The target is a nucleotide-binding universal stress UspA family protein from Betaproteobacteria.

Target sequence: MHKILVAVDGSASALRALDAILARVADLKSGAELHLVNVQYPLHGEVASFIDAAQIKQYHQEEGDRALAEAVQKVAAAGVPYVAKVRVGRPEQSLLEYVKEQGCSEMVLGAQGVGSFSSMLMGSVATKILHVSPCPVLLVR

Starting nanobody, numbered sequentially along the chain: QVQLVESGGGLVQAGGSLRLSCAASGFIDSDSWMYWYRQAPGKEREWVAAISASGSFTEYADSVKGRFTISRDNAKNTVYLQMNSLKPEDTAVYYCYVYDDREYWGQGTQVTVSA

Modelled complex:
Amino acid sequence: MHKILVAVDGSASALRALDAILARVADLKSGAELHLVNVQYPLHGEVASFIDAAQIKQYHQEEGDRALAEAVQKVAAAGVPYVAKVRVGRPEQSLLEYVKEQGCSEMVLGAQGVGSFSSMLMGSVATKILHVSPCPVLLVR
Amino acid sequence: QVQLVESGGGLVQAGGSLRLSCAASGFIDSDSWMYWYRQAPGKEREWVAAISASGSFTEYADSVKGRFTISRDNAKNTVYLQMNSLKPEDTAVYYCYVYDDREYWGQGTQVTVSA
């Protein structure tokens, strides 16, 4: 069973990346499992000072689940085996850690993220991952 | 090490209802989605329903939408599948599934729907 990490941040680029990998694995008989991972930036600043750690965790979980919902719908409709997870931290670090912990054979990214720096540039997450990734990375524009 | 134990299966007439439960023991990260799958005789295991870690988002296979409802009680580490308007084609072994540090499957519970 090949474990394929798909980074999901709610951007159009990430959803196109999901569509691309779904088309690829739907034609394969090799047995693939998609790991849909959303990485939430840590809640910080004024809001964090007014709520306790359990509420902060719940906030990140709810926001992460919201970001994952459309991707889960697409994968479920395609009938492809999958799991969905939320992580909190820096996206590039969290995705690389996930790959190592879970033994993912491939990582799939949109080339740009939501609210990213510019549509003219490959996102900083993708750039950092390409330098150090222990597995092949599929970038989708 | 997580153990998942399904219960609530049985024999029911078409149009009837059953409620499946899946009790998890051991550690489950509270940020894990949980799932129901089923396997009918001679068929591959297929996804039935998913529920988000918070319980706020659910998704269903087209074949069960409007008839099945997934829910969870995180305080009890239990996920449920309420199955209404059952049809003979719903006959299968139903499995609870979670991915935390690796995949965990229950042993399954048999649901048989007679005409």

All structures and binding effects here are computed predictions, with no experimental measurement behind them.

The Y35F mutant is predicted to associate with the target less readily than the starting design. Binder Tyr35, in CDR1, packs against target Tyr82 and hydrogen-bonds to the backbone of Ala84. Phenylalanine keeps the ring but lacks the hydroxyl, and the mutant cannot be placed reliably on the target. That hydrogen bond probably helps fix the binder against the target's strand, so the starting design remains the current lead.

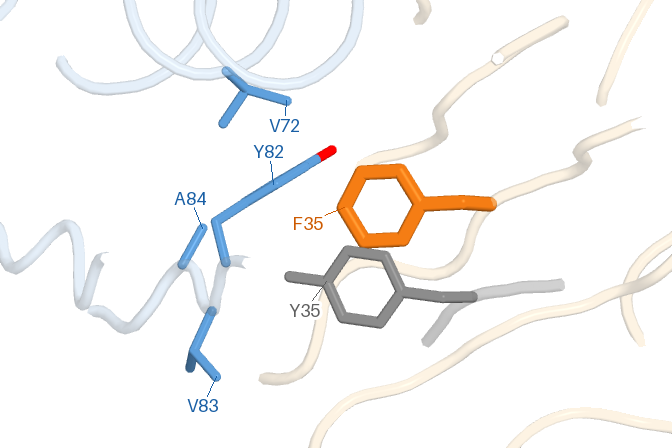
Y35F near target Val72, Tyr82, Val83 and Ala84, with the old side chain in gray, the new one in orange and target residues in blue. Each close-up shows one of several predicted models, with close polar atoms joined by dashes; the text counts only contacts that most of the models share.

S30D, also in CDR1, may make the binder less potent than the current lead. Binder Ser30 hydrogen-bonds to target Lys57, and an aspartate could in principle form a salt bridge there. Yet no dependable complex emerges. One possible reason is that the swap creates a run of three aspartates, whose mutual repulsion could disturb the loop. Ser30 stays.

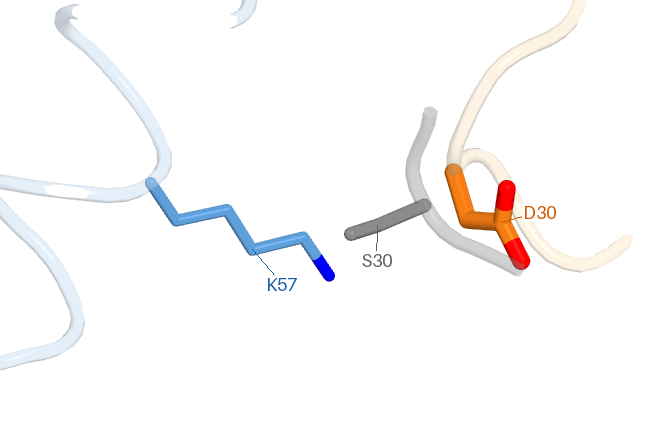
S30D beside target Lys57.

The predicted verdict on A53L with E103S is reduced binding. Binder Ala53, in CDR2, rests against target Gln61, while Glu103, in CDR3, sits near the like charge of target Glu33. Serine should relieve that repulsion, but leucine may be too large for the alanine's place against the helix. The model is uncertain how this mutant sits, and the two effects cannot be separated. Neither swap is kept.

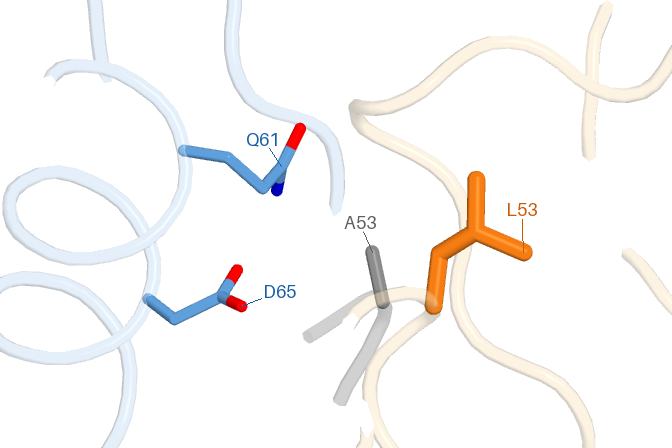
A53L near target Gln61 and Asp65, with the mutant laid onto the earlier design's pose.

With S54H, the binder is expected to associate far more readily than the current lead. Binder Ser54, in CDR2, hydrogen-bonds to target Asp65 through both its side chain and its backbone. Histidine gives up those bonds and packs against Gln58, Gln61 and Glu62. Its broad, polar ring suits a helix surface lined with long polar side chains, and the wider contact probably outweighs the lost bonds. This mutant becomes the current lead.

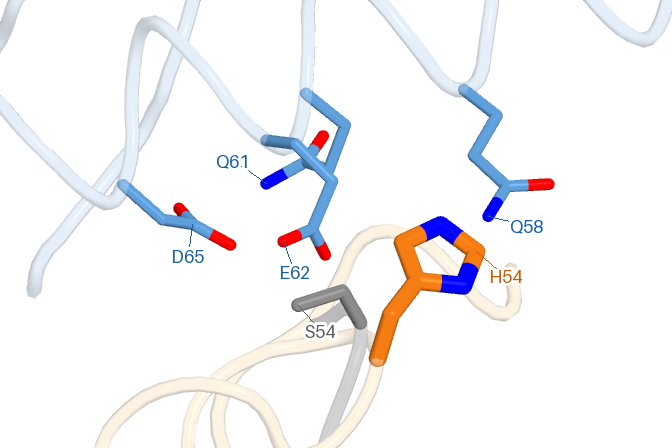
S54H among target Gln58, Gln61, Glu62 and Asp65.

Together, D31G and A50Y may render the binder far less potent than the current lead. Binder Asp31, in CDR1, now lies against target Gln61, and Ala50, in CDR2, only grazes target Tyr82. Glycine removes a side chain and loosens the loop, while tyrosine adds a large ring where there may be little room. Either could explain why the mutant has no well-defined position on the target, and both are dropped.

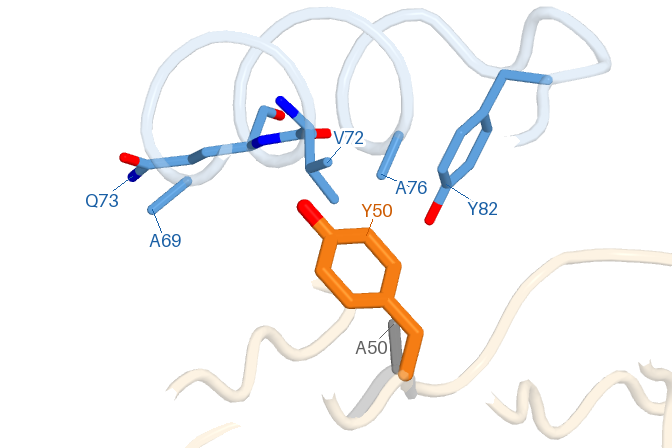
A50Y near target Ala69, Val72, Gln73, Ala76 and Tyr82, with the mutant laid onto the earlier design's pose.

For D29E with Y99P, the computed verdict is sharply reduced binding. Binder Asp29, in CDR1, forms a salt bridge with target Lys57, and glutamate keeps the charge on a longer arm. Binder Tyr99, in CDR3, packs on target His35 and Val83 and hydrogen-bonds to Gln102. Proline removes the aromatic ring and hydroxyl and constrains the backbone. It is chemically the more drastic swap, but with no reliable pose and two changes at once, the cause stays open. The current lead is unchanged.

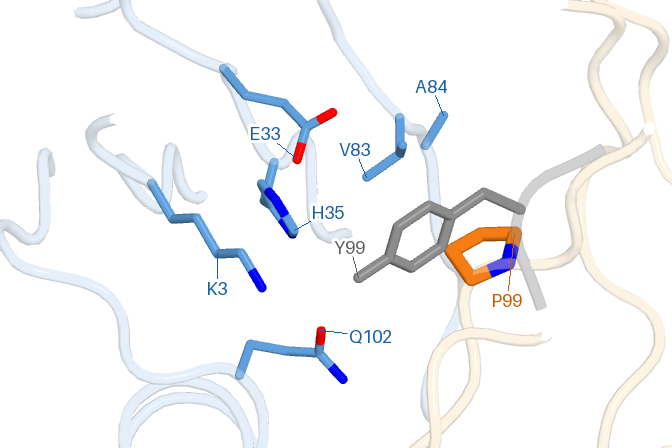
Y99P near target Lys3, Glu33, His35, Val83, Ala84 and Gln102.

A mutant carrying F57R and Y99F is modelled as associating far less readily than the current lead. Binder Phe57, in CDR2, lies across target Asp65, Arg66 and Ala69, and arginine replaces its flat face with a flexible, charged chain. At binder position 99, phenylalanine keeps a ring for target His35 and Val83 but cannot offer the hydroxyl that reaches Gln102. No convincing complex results, and the pair is discarded.

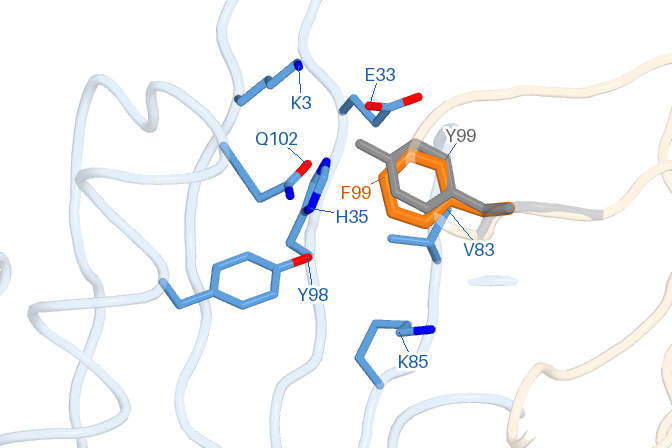
Y99F near target Lys3, His35, Val83 and Gln102, with the mutant laid onto the earlier design's pose.

F57R alone may leave the binder far less potent than the current lead. Arginine might seem a good partner for target Asp65, but it would also lie near Arg66, and it lacks the phenyl ring that covers this stretch of helix. The placement is again uncertain. This swap is enough to account for a large loss in the preceding mutant, so the effect of Y99F remains unknown. Phe57 is retained.

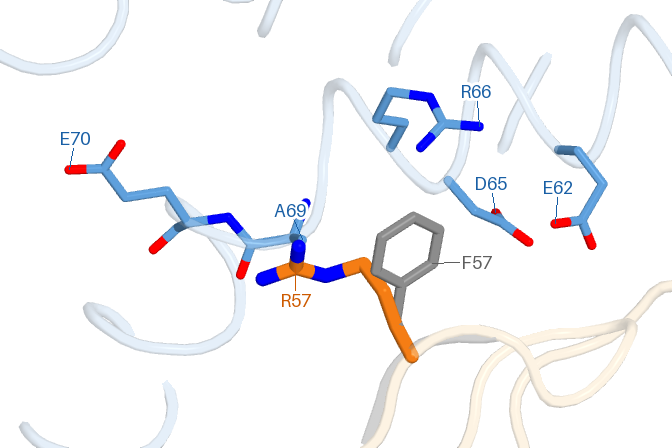
F57R near target Glu62, Asp65, Arg66, Ala69 and Glu70, with the mutant laid onto the earlier design's pose.

The prediction for F57N is greatly reduced binding. Asparagine is small, polar and neutral, and it too leaves the binder without a trustworthy pose. Charge repulsion therefore cannot explain both results at this position. The simpler inference is that the binder needs a broad nonpolar face over target Ala69 and the aliphatic parts of Asp65 and Arg66, and the current lead keeps its phenylalanine.

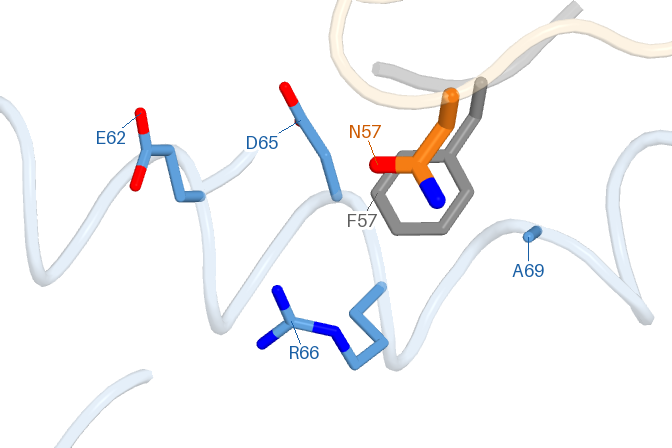
F57N near target Glu62, Asp65, Arg66 and Ala69.

The A50L mutant is predicted to associate far less readily than the current lead. Binder Ala50 makes only marginal contact with target Tyr82, so a larger hydrophobic residue might be expected to fill a gap. Instead, no clear binding mode is found. Both leucine and, in the earlier pair, tyrosine accompany large losses, which suggests that extra bulk crowds either the target or the binder's own neighboring side chains. Ala50 stays.

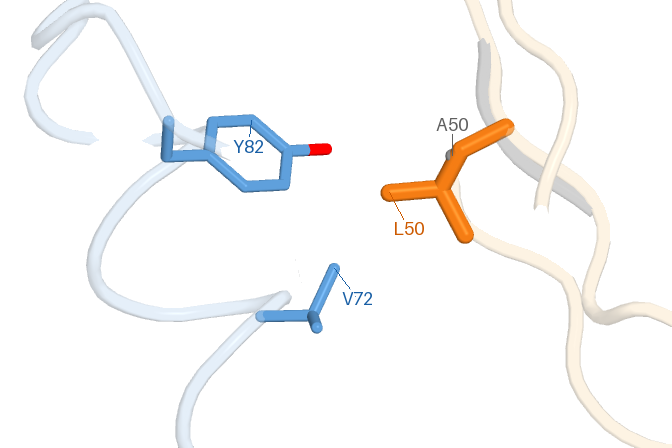
A50L near target Val72 and Tyr82, with the mutant laid onto the earlier design's pose.

Combining W33G and D100G may make the binder much less potent than the current lead. Binder Trp33, in CDR1, hydrogen-bonds to target Asp65 and packs on Asp65, Val72 and Ala84, spanning helix and strand. Binder Asp100, in CDR3, has only slight contact with target Lys85 in this design. The glycines strip away both side chains, and the model cannot settle on a complex. Losing the indole is the likelier cause, although it is not tested alone. Both swaps are set aside.

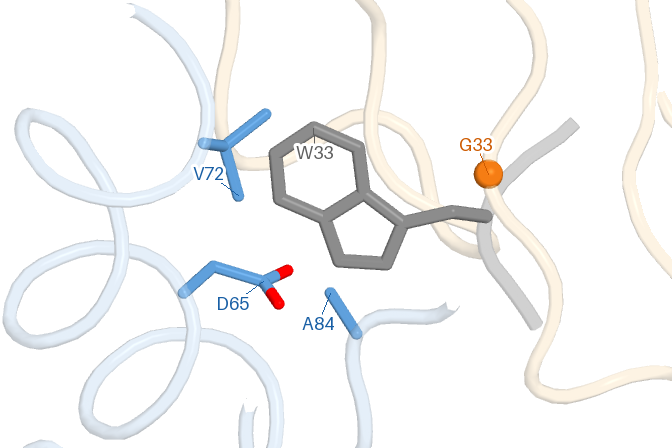
W33G near target Asp65, Val72 and Ala84.

The computed verdict on E59I is reduced binding. Binder Glu59, at the end of CDR2, packs against target Gln73. In the mutant the binder adopts a different pose, with Ile59 against target Leu43 and Ile51, outside the original site. Isoleucine may prefer those nonpolar partners to a glutamine, but the new contacts come with a poorer predicted complex overall. Glu59 is kept.

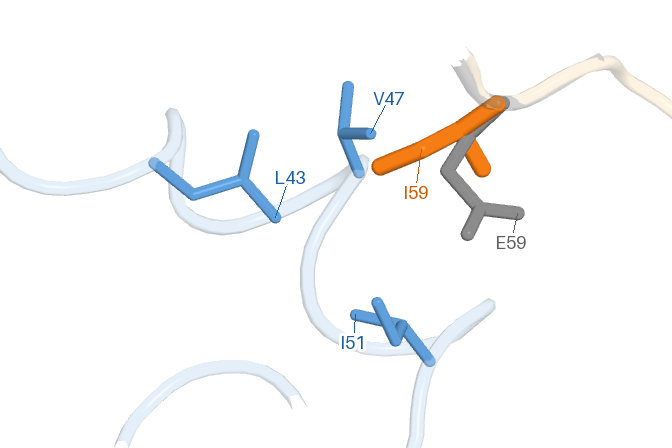
E59I near target Leu43, Val47 and Ile51, with the old binder laid onto the new pose.

With S56A, the binder is expected to associate far more readily than the current lead. Binder Ser56, in CDR2, hydrogen-bonds to target Glu62, whereas alanine makes no steady contact with the target. Elsewhere, binder Asp31 gains packing against target Lys57. These contacts do not readily explain so large a gain. An exposed hydrogen bond competes with water and can be worth little, and alanine may let the loop settle more favorably. The mutant, carrying S54H and S56A, becomes the current lead.

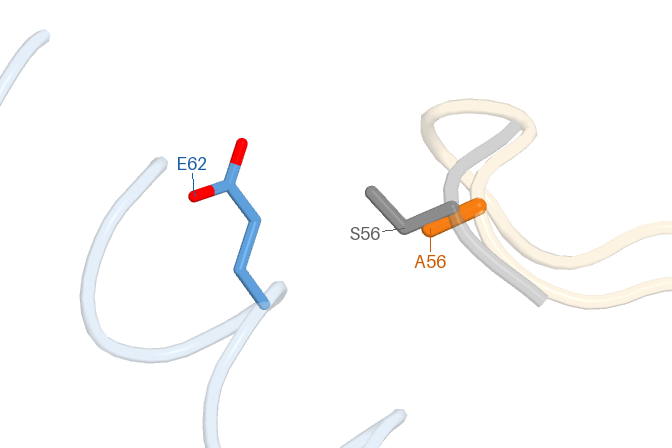
S56A beside target Glu62.

Y99S may render the binder far less potent than the current lead. Binder Tyr99 now hydrogen-bonds to target Lys3 and Gln102 and packs on His35, Val83 and Gln102. Serine retains a hydroxyl but has neither the reach nor the packing surface of tyrosine, and the mutant lacks a credible pose. All three replacements tried here occur in mutants with large predicted losses, though only this one isolates the position. Tyr99 stays, probably serving as an anchor through its ring and hydroxyl together.

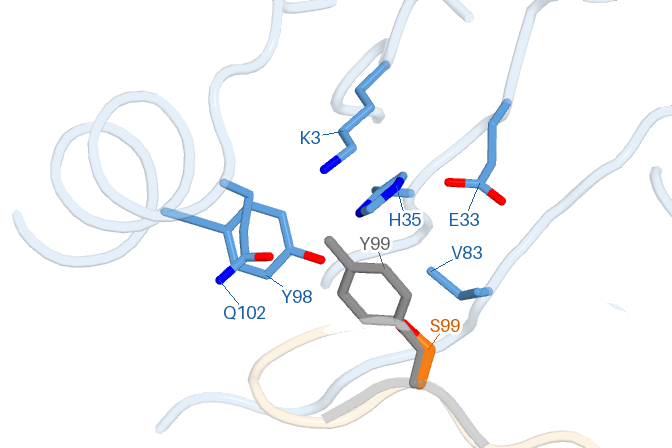
Y99S near target Lys3, His35, Val83 and Gln102, with the mutant laid onto the earlier design's pose.

The predicted verdict on D29S with D100F is improved binding. Binder Asp29 by now only brushes target Lys57, and serine has no lasting contact there. Binder Asp100 forms a salt bridge with target Lys85 in the current lead, while Phe100 holds the same lysine through a backbone hydrogen bond. Binder Asp31 loses its packing on target Lys57 and Gln61 but forms a salt bridge with Lys57. The two removed charges thus appear dispensable, although neither swap can be credited separately and no packing by the new ring explains the gain. Both are carried forward.

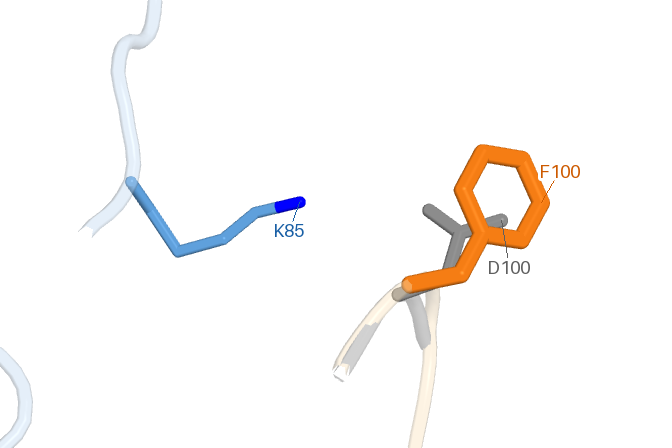
D100F beside target Lys85.

The best design overall carries D29S, S54H, S56A and D100F. It is predicted to bind far better than the starting nanobody, and its interface is modelled with confidence.

Final sequence: QVQLVESGGGLVQAGGSLRLSCAASGFISSDSWMYWYRQAPGKEREWVAAISAHGAFTEYADSVKGRFTISRDNAKNTVYLQMNSLKPEDTAVYYCYVYFDREYWGQGTQVTVSA

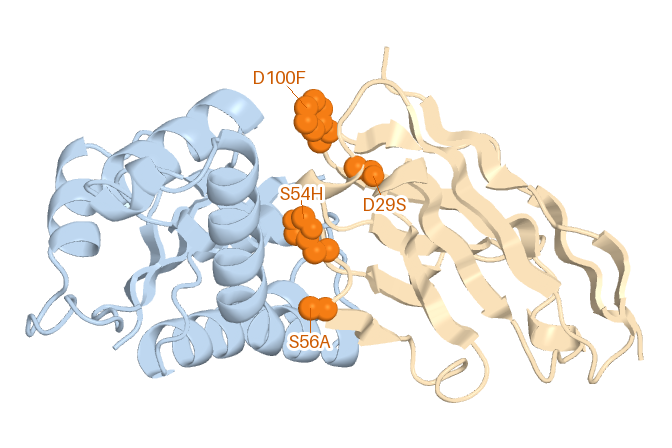
The final complex, with the target in pale blue, the binder in pale orange and the side chains at positions 29, 54, 56 and 100 as orange spheres.

On this target, the predictions favor a binder that spans a helix and the neighboring strands with aromatic side chains. Along the helix, binder His54 covers target Gln58, Gln61 and Glu62, and Phe57 covers Asp65, Arg66 and Ala69. Binder Trp33 reaches from target Asp65 and Val72 across to Ala84. On the strands, the predictions favor tyrosine at binder position 35, whose hydroxyl meets the backbone of target Ala84, and at position 99, which packs on target His35 and Val83 and bonds to Lys3 and Gln102.

Around this core, the favored design keeps small alanines at binder positions 50, 53 and 56, serine at 30 and glutamate at 59. Binder Asp31 pairs with target Lys57, while acidic side chains at 29 and 100 appear unnecessary. The predictions argue against trimming the aromatic anchors, putting polar or charged residues at 57, adding bulk at 50, placing a hydrophobic residue such as isoleucine at 59, or adding an acid at 30 merely because a target lysine is nearby.